# Reading a two-helix binder against a DUF2507 protein

The target is a DUF2507 domain-containing protein from Bacillaceae, and the binder is a 67-residue minibinder.

Target sequence: MQKKMQEFDKDYMEQLITHGAGHDILRFVSLPDLLGENASSILYVMGKKLARKVNPTSMEQVEDFFIQMGWGNLSLIKQKRHEMTFELSGAPVVHRWNVGVGQEYRMEAGFLAASIEQIKELACECVDENVPKKEHVQFNVYFAKED

Starting binder sequence: MRSRDRRARRSDRRRRRFLARLLREHEDLARALREAARAGGPFADQYESLYEYVKERVERLERIFLR

Predicted structure:
Amino acid sequence: MQKKMQEFDKDYMEQLITHGAGHDILRFVSLPDLLGENASSILYVMGKKLARKVNPTSMEQVEDFFIQMGWGNLSLIKQKRHEMTFELSGAPVVHRWNVGVGQEYRMEAGFLAASIEQIKELACECVDENVPKKEHVQFNVYFAKED
Amino acid sequence: MRSRDRRARRSDRRRRRFLARLLREHEDLARALREAARAGGPFADQYESLYEYVKERVERLERIFLR
């Protein structure tokens, strides 16, 4: 029997009531502090595992999940043969930047990579980069090249 | 050399640099997880399971992305 929390539709997510500070402190302060020097890779793996549980089947579902989780507004800004570039923006991203948190989005990058790999059935990996002057995050998704 | 070719070479170098860094980070994590599992504490099984997952990710990076 599958657990109900594997059904991440809009109604399910709306029943999960949380305060923004609770998420931000846990995700960007407490968890990285606990994980130590391997935080970046552990967070990336956590994101991939979450994507498998959420199991999005379209990019619209991925974008909706980003909003529902309070991660930010995700949009595709460039696509090449072996690379996609996304922008993560919006009030949550700006607010984190202004208060000095949100220095990395590794878990969200892992989630994005695994989600795109599932949707497109093409192996890929993702890097997150802060763009301080624009108060947003950039995700670069790299696909395996044909050989 | 046309400008399209120069952009492709820059893109390839950036891609390889990022993926190599990702590989090193995963290798470091795998080593830490194996050491944690070998310590025999109450979470040894969980550390072993995560180690096997990360080891698979290392092999995939080497085989598919960095060969």
């Amino acid at each position: 029997m599958q657990k109900k929390m594997q059904e991440f539709d809009k109604d399910y997510m709306e029943q999960l009531i949380t305060h923004g500070a609770g998420h931000d402190i846990l995700r960007f302060v407490s968890l990285p502090d606990l994980l130590g020097e391997n935080a970046s890779s552990i967070l990336y793996v956590m994101g991939k595992k979450l994507a498998r549980k959420v199991n999005p089947t379209s990019m619209e579902q991925v974008e909706d999940f980003f909003i529902q989780m309070g991660w930010g507004n995700l949009s595709l800004i460039k696509q090449k043969r072996h690379e996609m570039t996304f922008e993560l923006s919006g009030a949550p991203v700006v607010h984190r930047w202004n208060v000095g948190v949100g220095q990395e989005y590794r878990m969200e990058a892992g989630f994005l990579a695994a989600s795109i790999e599932q949707i497109k059935e093409l192996a890929c990996e993702c890097v997150d980069e802060n763009v301080p002057k624009k108060e947003h995050v950039q995700f670069n998704v790299y696909f395996a090249k044909e050989d | 050399m046309r400008s399209r070719d120069r952009r492709a070479r820059r893109s390839d170098r950036r891609r390889r640099r990022f993926l190599a860094r990702l590989l090193r980070e995963h290798e470091d994590l795998a080593r830490a997880l194996r050491e944690a599992a070998r310590a025999g504490g109450p979470f040894a099984d969980q550390y072993e399971s995560l180690y096997e997952y990360v080891k698979e990710r290392v092999e995939r990076l080497e085989r598919i992305f960095l060969r």

## The site and the starting contacts

Every structure and every binding outcome here is computed, not measured, and any of them may be mistaken.

The site mixes greasy, aromatic and charged surface. Target helices supply Ser41, Ile42, Tyr44, Val45, Lys48, Lys49, Arg106 and Glu117. Target strands supply Cys124 to Val127, Tyr142 and Phe143, and loops add Asn38, Ala144 and Lys145.

The binder lays two helices across this surface. On helix 1, Phe18, Leu19, Leu22 and Leu29 make nonpolar contacts, while Asp12 and Glu25 form salt bridges with target Lys145 and Arg106. On helix 2, Tyr53, Leu61 and Phe65 face the target, and Arg60 pairs with Glu117 and Glu125. Each trial below edits the running best, which at first is the starting design.

## Both helices at once

Problem: Trial 1 makes four edits: Arg15 to Gln, Leu29 to Phe, Ala32 to Asn and Tyr53 to Trp. Binder Arg15 lies against target Tyr142 and Lys145 and hydrogen-bonds to the backbone of Phe143. Leu29 sits among Asn38, Ser41 and Ile42, Ala32 only grazes Asn38, and Tyr53 covers Val45 and Lys49. Does this variant lose predicted affinity for the target?

Solution: Yes, predicted affinity is lost, and the starting design remains the running best. The model can't place the variant with confidence, so there are no new contacts to read. Swapping Arg15 for uncharged Gln and enlarging three other side chains may upset the fit, but the four edits can't be separated.

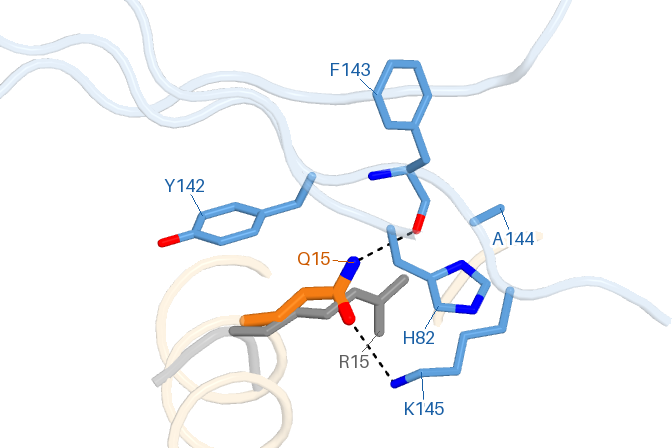
Close-up of Arg15 to Gln, with the old side chain gray, the new one orange and target residues His82, Tyr142, Phe143, Ala144 and Lys145 blue. Here and below, any dashes link polar atoms that lie close in one sampled model; a bond that most other predictions lack is treated as absent in the text.

## Helix 2 and the C-terminal end

Problem: Trial 2 is Arg57 to Leu. Binder Arg57, on helix 2, sits close to target Lys48 and Arg52, which are also positive. What verdict would you give this edit for predicted binding?

Solution: Favourable; predicted binding goes up, and Leu57 is carried forward. It now rests on target Tyr44. Removing a positive charge from a positive patch and adding a greasy contact probably both help. Nearby, Leu19 shifts from Glu125 to Tyr142, and His26 gains a hydrogen bond to the backbone of Ser41.

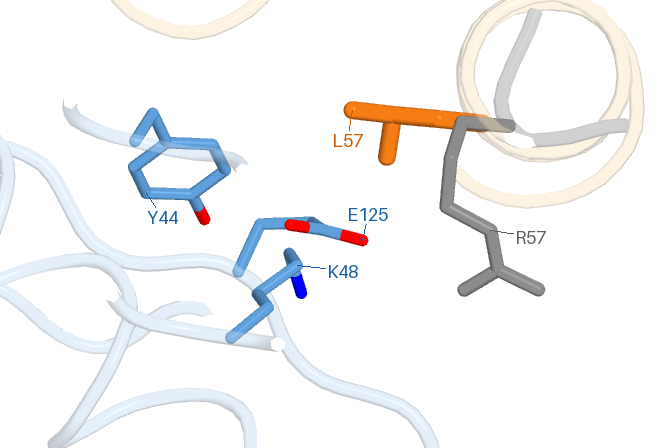
Close-up of Arg57 to Leu, with target residues Tyr44, Lys48 and Glu125.

Problem: Trial 3 is Arg67 to Pro. Arg67 is the binder's last residue, in a loop, and forms a salt bridge with target Asp147. Is the effect on predicted affinity positive, negative or null?

Solution: Null, as far as the prediction can tell, and Arg67 stays. Pro67 makes no lasting contact with the target. The lost salt bridge seems to have been worth little, perhaps because chain ends tend to be mobile.

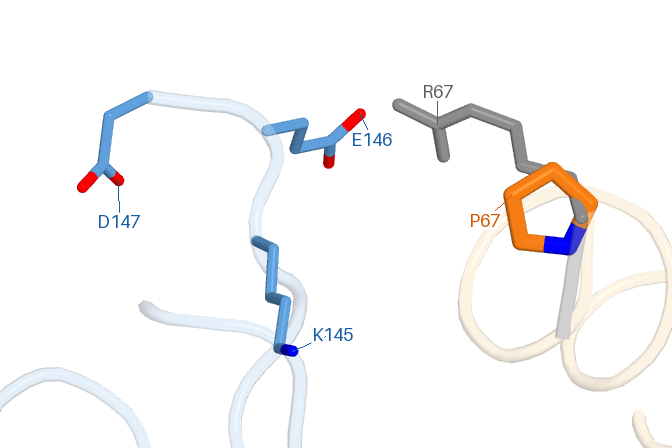
Close-up of Arg67 to Pro, with target residues Lys145, Glu146 and Asp147.

Problem: Trial 4 is Phe65 to Asn. Near the end of helix 2, binder Phe65 nestles against target Ala123, Cys124, Glu125, Phe143 and Ala144. Is the variant likely to gain or lose affinity?

Solution: Likely to lose affinity, and by a large margin in the prediction. Phe65 stays. No trustworthy placement of the variant emerges. Asn is smaller and polar, so it probably can't replace the broad nonpolar contact of the aromatic ring.

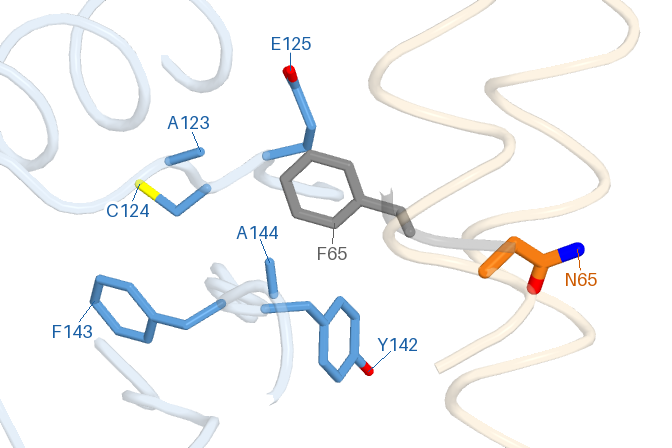
Close-up of Phe65 to Asn, with target residues Ala123, Cys124, Glu125, Tyr142, Phe143 and Ala144.

Problem: Trial 5 is Leu61 to Tyr. Binder Leu61, one helical turn before Phe65, lies against target Glu125. Does the edit leave predicted binding affinity intact?

Solution: No, predicted affinity drops sharply, and Leu61 stays. Again the model settles on no clear placement. The likeliest reason is size: Tyr is much bulkier than Leu, and this spot may lack room for it.

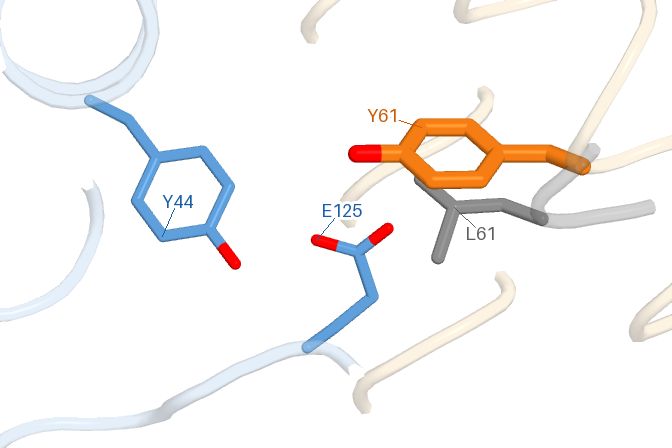
Close-up of Leu61 to Tyr, with target residues Tyr44 and Glu125.

## The face of helix 1

Problem: Trial 6 pairs Leu19 to Glu with Leu29 to Glu. Binder Leu19 touches target Tyr142, and Leu29 sits among Asn38, Ser41 and Ile42. Does the double variant lose predicted affinity?

Solution: Yes, much of the predicted affinity is lost, and both leucines stay. The variant has no reliable modelled pose. Two nonpolar contacts have been replaced by negative charges, which probably suit these surfaces poorly, though the trial can't say which edit costs more.

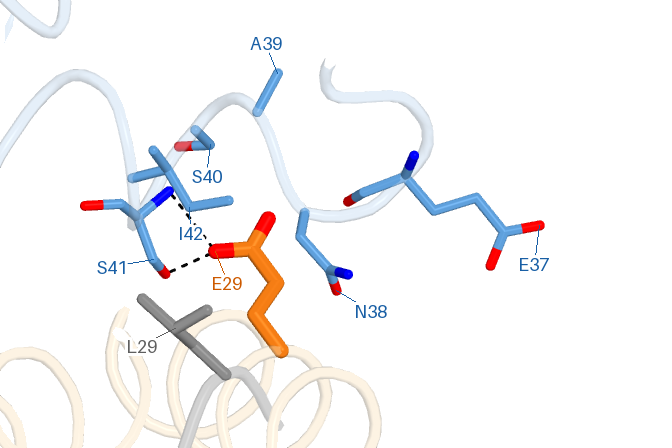
Close-up of Leu29 to Glu, with target residues Glu37, Asn38, Ala39, Ser40, Ser41 and Ile42.

Problem: Trial 7 pairs Arg14 to Lys with Phe18 to Ala. Binder Arg14 forms a salt bridge with target Glu83 and a hydrogen bond to Tyr142. Phe18, one turn along, lies against Val127 and Tyr142. What verdict would you give the pair for predicted binding?

Solution: Favourable; predicted binding goes up, and both edits are carried forward. Lys14 now pairs with target Glu129 instead, while the much smaller Ala18 still reaches Val127 and Tyr142. Leu61 loses its contact with Glu125. Keeping a positive charge beside acidic residues fits the result, but the gain can't be assigned to either edit.

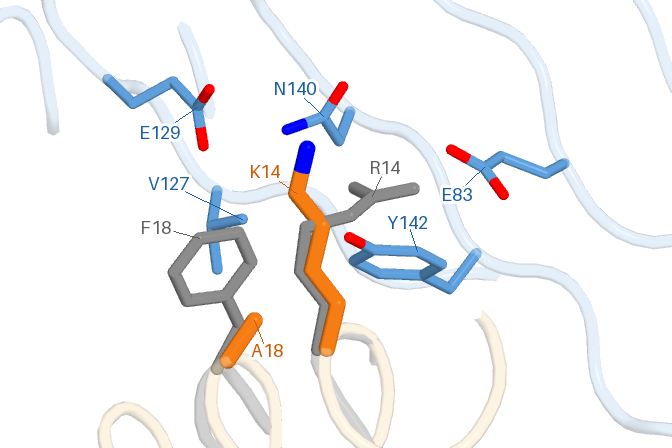
Close-up of Phe18 to Ala and Arg14 to Lys, with target residues Glu83, Val127, Glu129, Asn140 and Tyr142.

## Across the two helices

Problem: Trial 8 pairs Lys14 to Ala with Phe65 to Asn. Binder Lys14 holds its salt bridge with target Glu129, and Phe65 still fills the surface from Ala123 to Glu125 and beside Phe143 and Ala144. Is the predicted effect positive, negative or null?

Solution: Negative, and strongly so; Lys14 and Phe65 stay. Ala14 only grazes Tyr142, and Asn65 holds no lasting contact. New touches by Leu22, Leu61 and Ile64 don't make up for this. Phe65 to Asn was as damaging alone, so it may explain most of the loss; the share due to Lys14 is unknown.

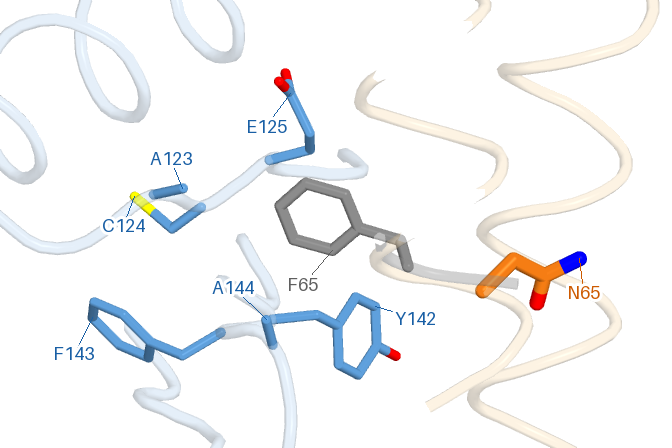
Close-up of Phe65 to Asn, with target residues Ala123, Cys124, Glu125, Tyr142, Phe143 and Ala144.

Problem: Trial 9 pairs Asp28 to Gln with Leu57 to Pro. Binder Asp28, on helix 1, just reaches target Asn38, while Leu57 rests on Tyr44. Is this variant likely to gain or lose affinity?

Solution: Likely to lose affinity, with a large predicted drop, so neither edit is kept. Gln28 gains a hydrogen bond to Asn38, but Pro57 loses the Tyr44 contact and His26 loses its bond to the backbone of Ser41. Proline tends to disrupt helices, which makes it the likelier culprit, though the pair isn't separated.

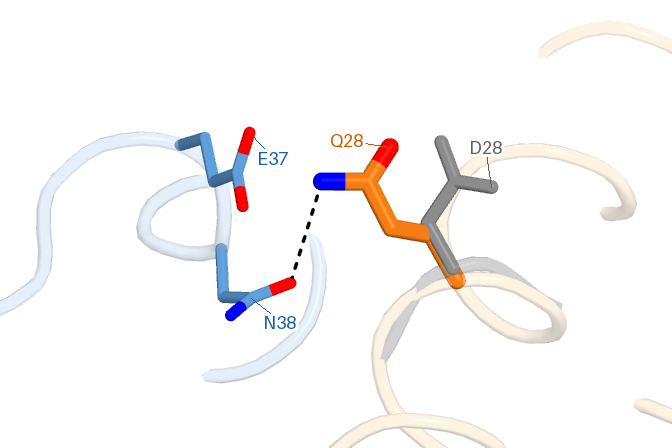
Close-up of Asp28 to Gln, with target residues Glu37 and Asn38.

Problem: Trial 10 makes four edits: His26 to Gln, Asp28 to Gln, Leu61 to Ile and Ile64 to Arg. Binder His26 touches target Ser41 and Tyr44 and hydrogen-bonds to the backbone of Ser41. Asp28, Leu61 and Ile64 have only marginal contact, with Asn38, Glu125 and Ala144 respectively. Does the set leave predicted affinity intact?

Solution: No, predicted affinity actually increases, and all four edits are carried forward. Gln26 keeps the Ser41 hydrogen bond, Gln28 still makes only slight contact, Ile61 lies against Glu125, and Arg64 forms a salt bridge with Glu146. That new pairing of opposite charges is a plausible contributor, but no single edit can take the credit.

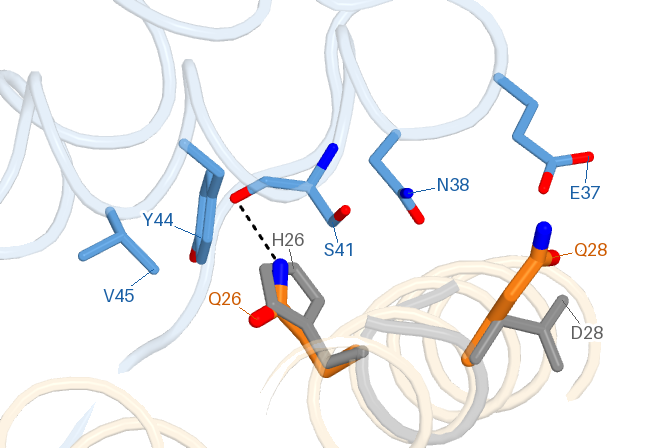
Close-up of His26 to Gln and Asp28 to Gln, with target residues Glu37, Asn38, Ser41, Tyr44 and Val45.

## Tyr47 and Arg9

Problem: Trial 11 is Tyr47 to Ile, early in helix 2, where the binder's Tyr47 has no lasting target contact. Does the variant lose predicted affinity?

Solution: No, predicted affinity is preserved, and Tyr47 stays. Ile47 doesn't touch the target steadily either, which fits the flat result.

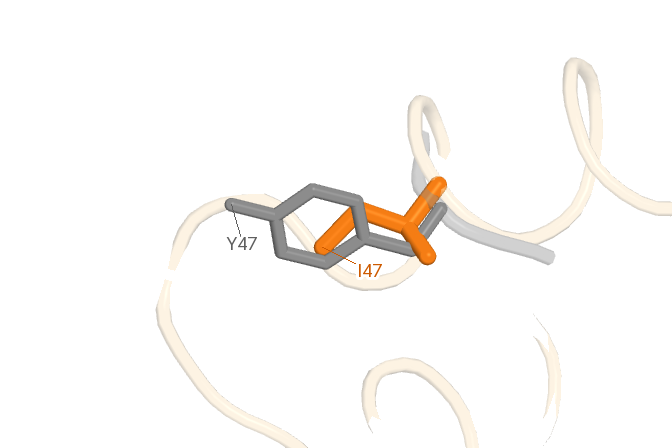
Close-up of Tyr47 to Ile, with no target residue close enough to be drawn.

Problem: Trial 12 is Arg9 to Thr, near the start of helix 1. Binder Arg9 has no steady partner on the target. What verdict would you give it for predicted binding?

Solution: Neutral; predicted binding is flat, and Arg9 stays. Thr9 finds no partner either, so a positive charge here appears to add little.

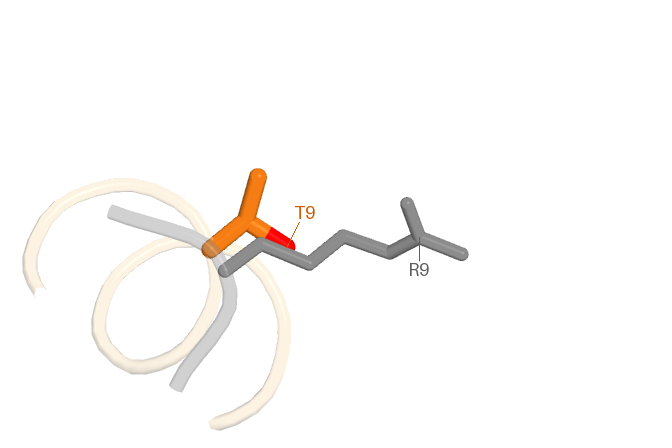
Close-up of Arg9 to Thr, with no target residue close enough to be drawn.

## The charged contacts and Leu57

Problem: Trial 13 makes four edits: Lys14 to Glu, Arg15 to Lys, Leu57 to Pro and Arg60 to Leu. Binder Lys14 pairs with target Glu129. Arg15 lies against Tyr142 and Lys145 and hydrogen-bonds to the backbone of Phe143. Leu57 covers Tyr44 and Lys48. Arg60 forms salt bridges with Glu117 and Glu125 and a hydrogen bond to the backbone of Cys124. Is the predicted effect positive, negative or null?

Solution: Negative, by a wide margin, and none of the four is kept. The model offers no dependable pose. Glu14 would put a negative charge near acidic Glu129, and Leu60 can't form salt bridges, but the edits' separate costs are unknown.

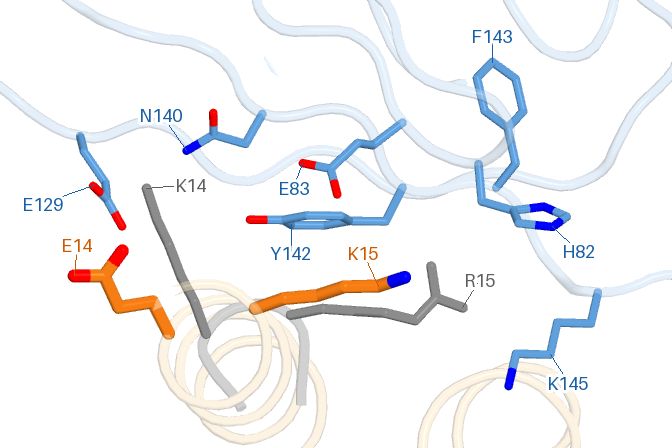
Close-up of Arg15 to Lys and Lys14 to Glu, with target residues His82, Glu83, Glu129, Asn140, Tyr142, Phe143 and Lys145.

## Arg67 with Glu35, Leu23 and Glu56

Problem: Trial 14 pairs Glu35 to Ala, late in helix 1, with Arg67 to Pro. In the running best, neither binder residue has a steady target contact. Is the variant likely to gain or lose affinity?

Solution: Likely neither; predicted affinity probably holds, and the running best is unchanged. Neither new residue finds a steady contact, in line with the outcome.

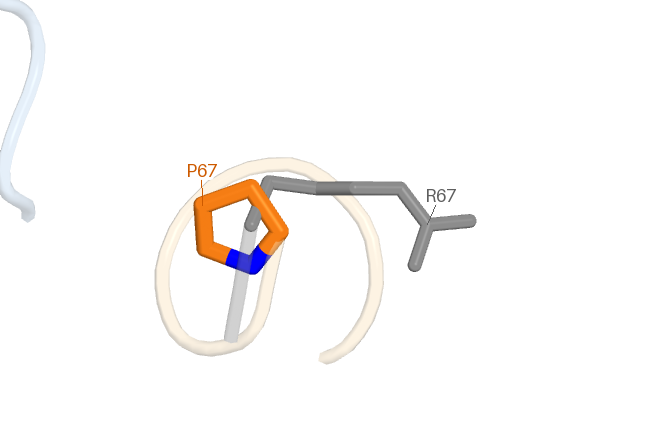
Close-up of Arg67 to Pro in the variant with Glu35 to Ala, with no target residue close enough to be drawn.

Problem: Trial 15 pairs Leu23 to Ala, midway along helix 1, with Arg67 to Pro. Both original residues lack lasting contact with the target. Does the pair leave predicted affinity intact?

Solution: Yes, predicted affinity is about the same, and neither edit is kept. Ala23 and Pro67 also stay clear of the target, so little at the interface changes.

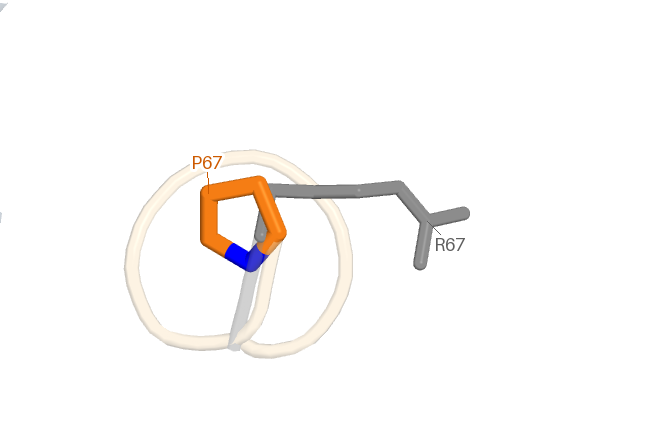
Close-up of Arg67 to Pro in the variant with Leu23 to Ala, with no target residue close enough to be drawn.

Problem: Trial 16 pairs Glu56 to Ala, on helix 2, with Arg67 to Pro. Neither original side chain holds onto the target. Does this variant lose predicted affinity?

Solution: No, predicted affinity is preserved, and the running best stands. Ala56 and Pro67 make no steady contacts, so the interface offers no reason for a shift.

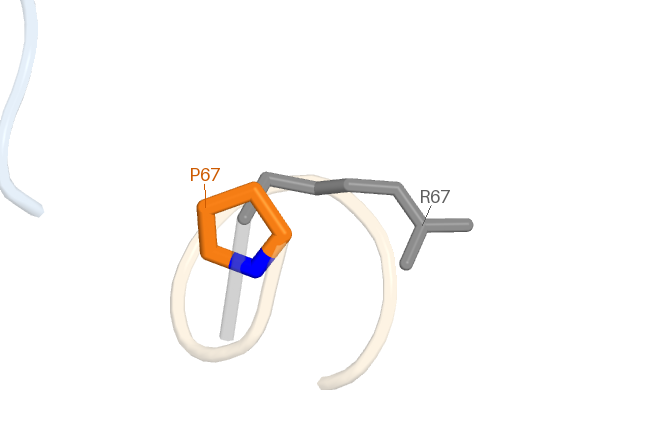
Close-up of Arg67 to Pro in the variant with Glu56 to Ala, with no target residue close enough to be drawn.

## The final design

The overall best is the design from trial 10. It carries Arg14 to Lys, Phe18 to Ala, His26 to Gln, Asp28 to Gln, Arg57 to Leu, Leu61 to Ile and Ile64 to Arg, and it is predicted to bind far better than the start.

Final binder sequence: MRSRDRRARRSDRKRRRALARLLREQEQLARALREAARAGGPFADQYESLYEYVKELVERIERRFLR

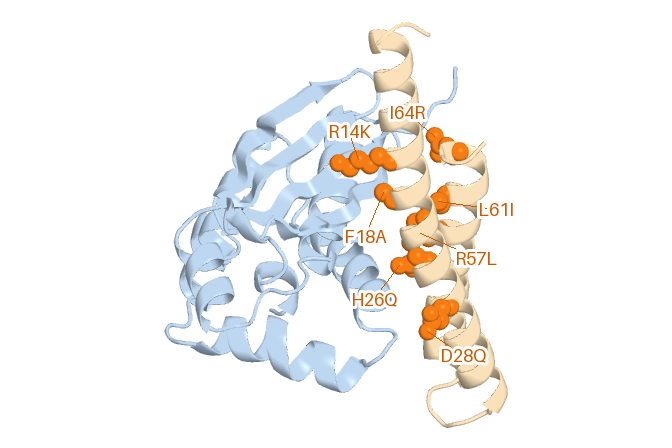
The whole final complex, with the target pale blue, the binder pale orange and the side chains that differ from the start shown as orange spheres.

## What this target wants from a binder

The predictions favor a greasy core on helix 2. Position 65 wants a large aromatic such as Phe, beside target Cys124 and Phe143; polar Asn fails there, alone or in company. Position 57 wants Leu against Tyr44. Arg is worse there, and Pro appears only in variants that fall sharply. Position 61 seems to suit a compact aliphatic residue: Tyr is costly, while Ile sits in an improved set.

On helix 1, Leu19 and Leu29 look worth keeping, since the variants replacing them do worse, though always with other edits present. Small Ala is compatible with improvement at position 18, and Gln at position 26 can hold the backbone of Ser41.

Charge should match the neighbourhood. The predictions favor a positive residue at position 14, near Glu83 and Glu129, and Arg at positions 60 and 64, near target glutamates. Arg15 also looks valuable, though its replacements were never tested alone. Avoid placing positive charge at position 57, near Lys48 and Arg52.

Positions 9, 47 and 67 tolerate change in the predictions, and 23, 35 and 56 seem to as well. Edits there are unlikely to improve binding through direct contact.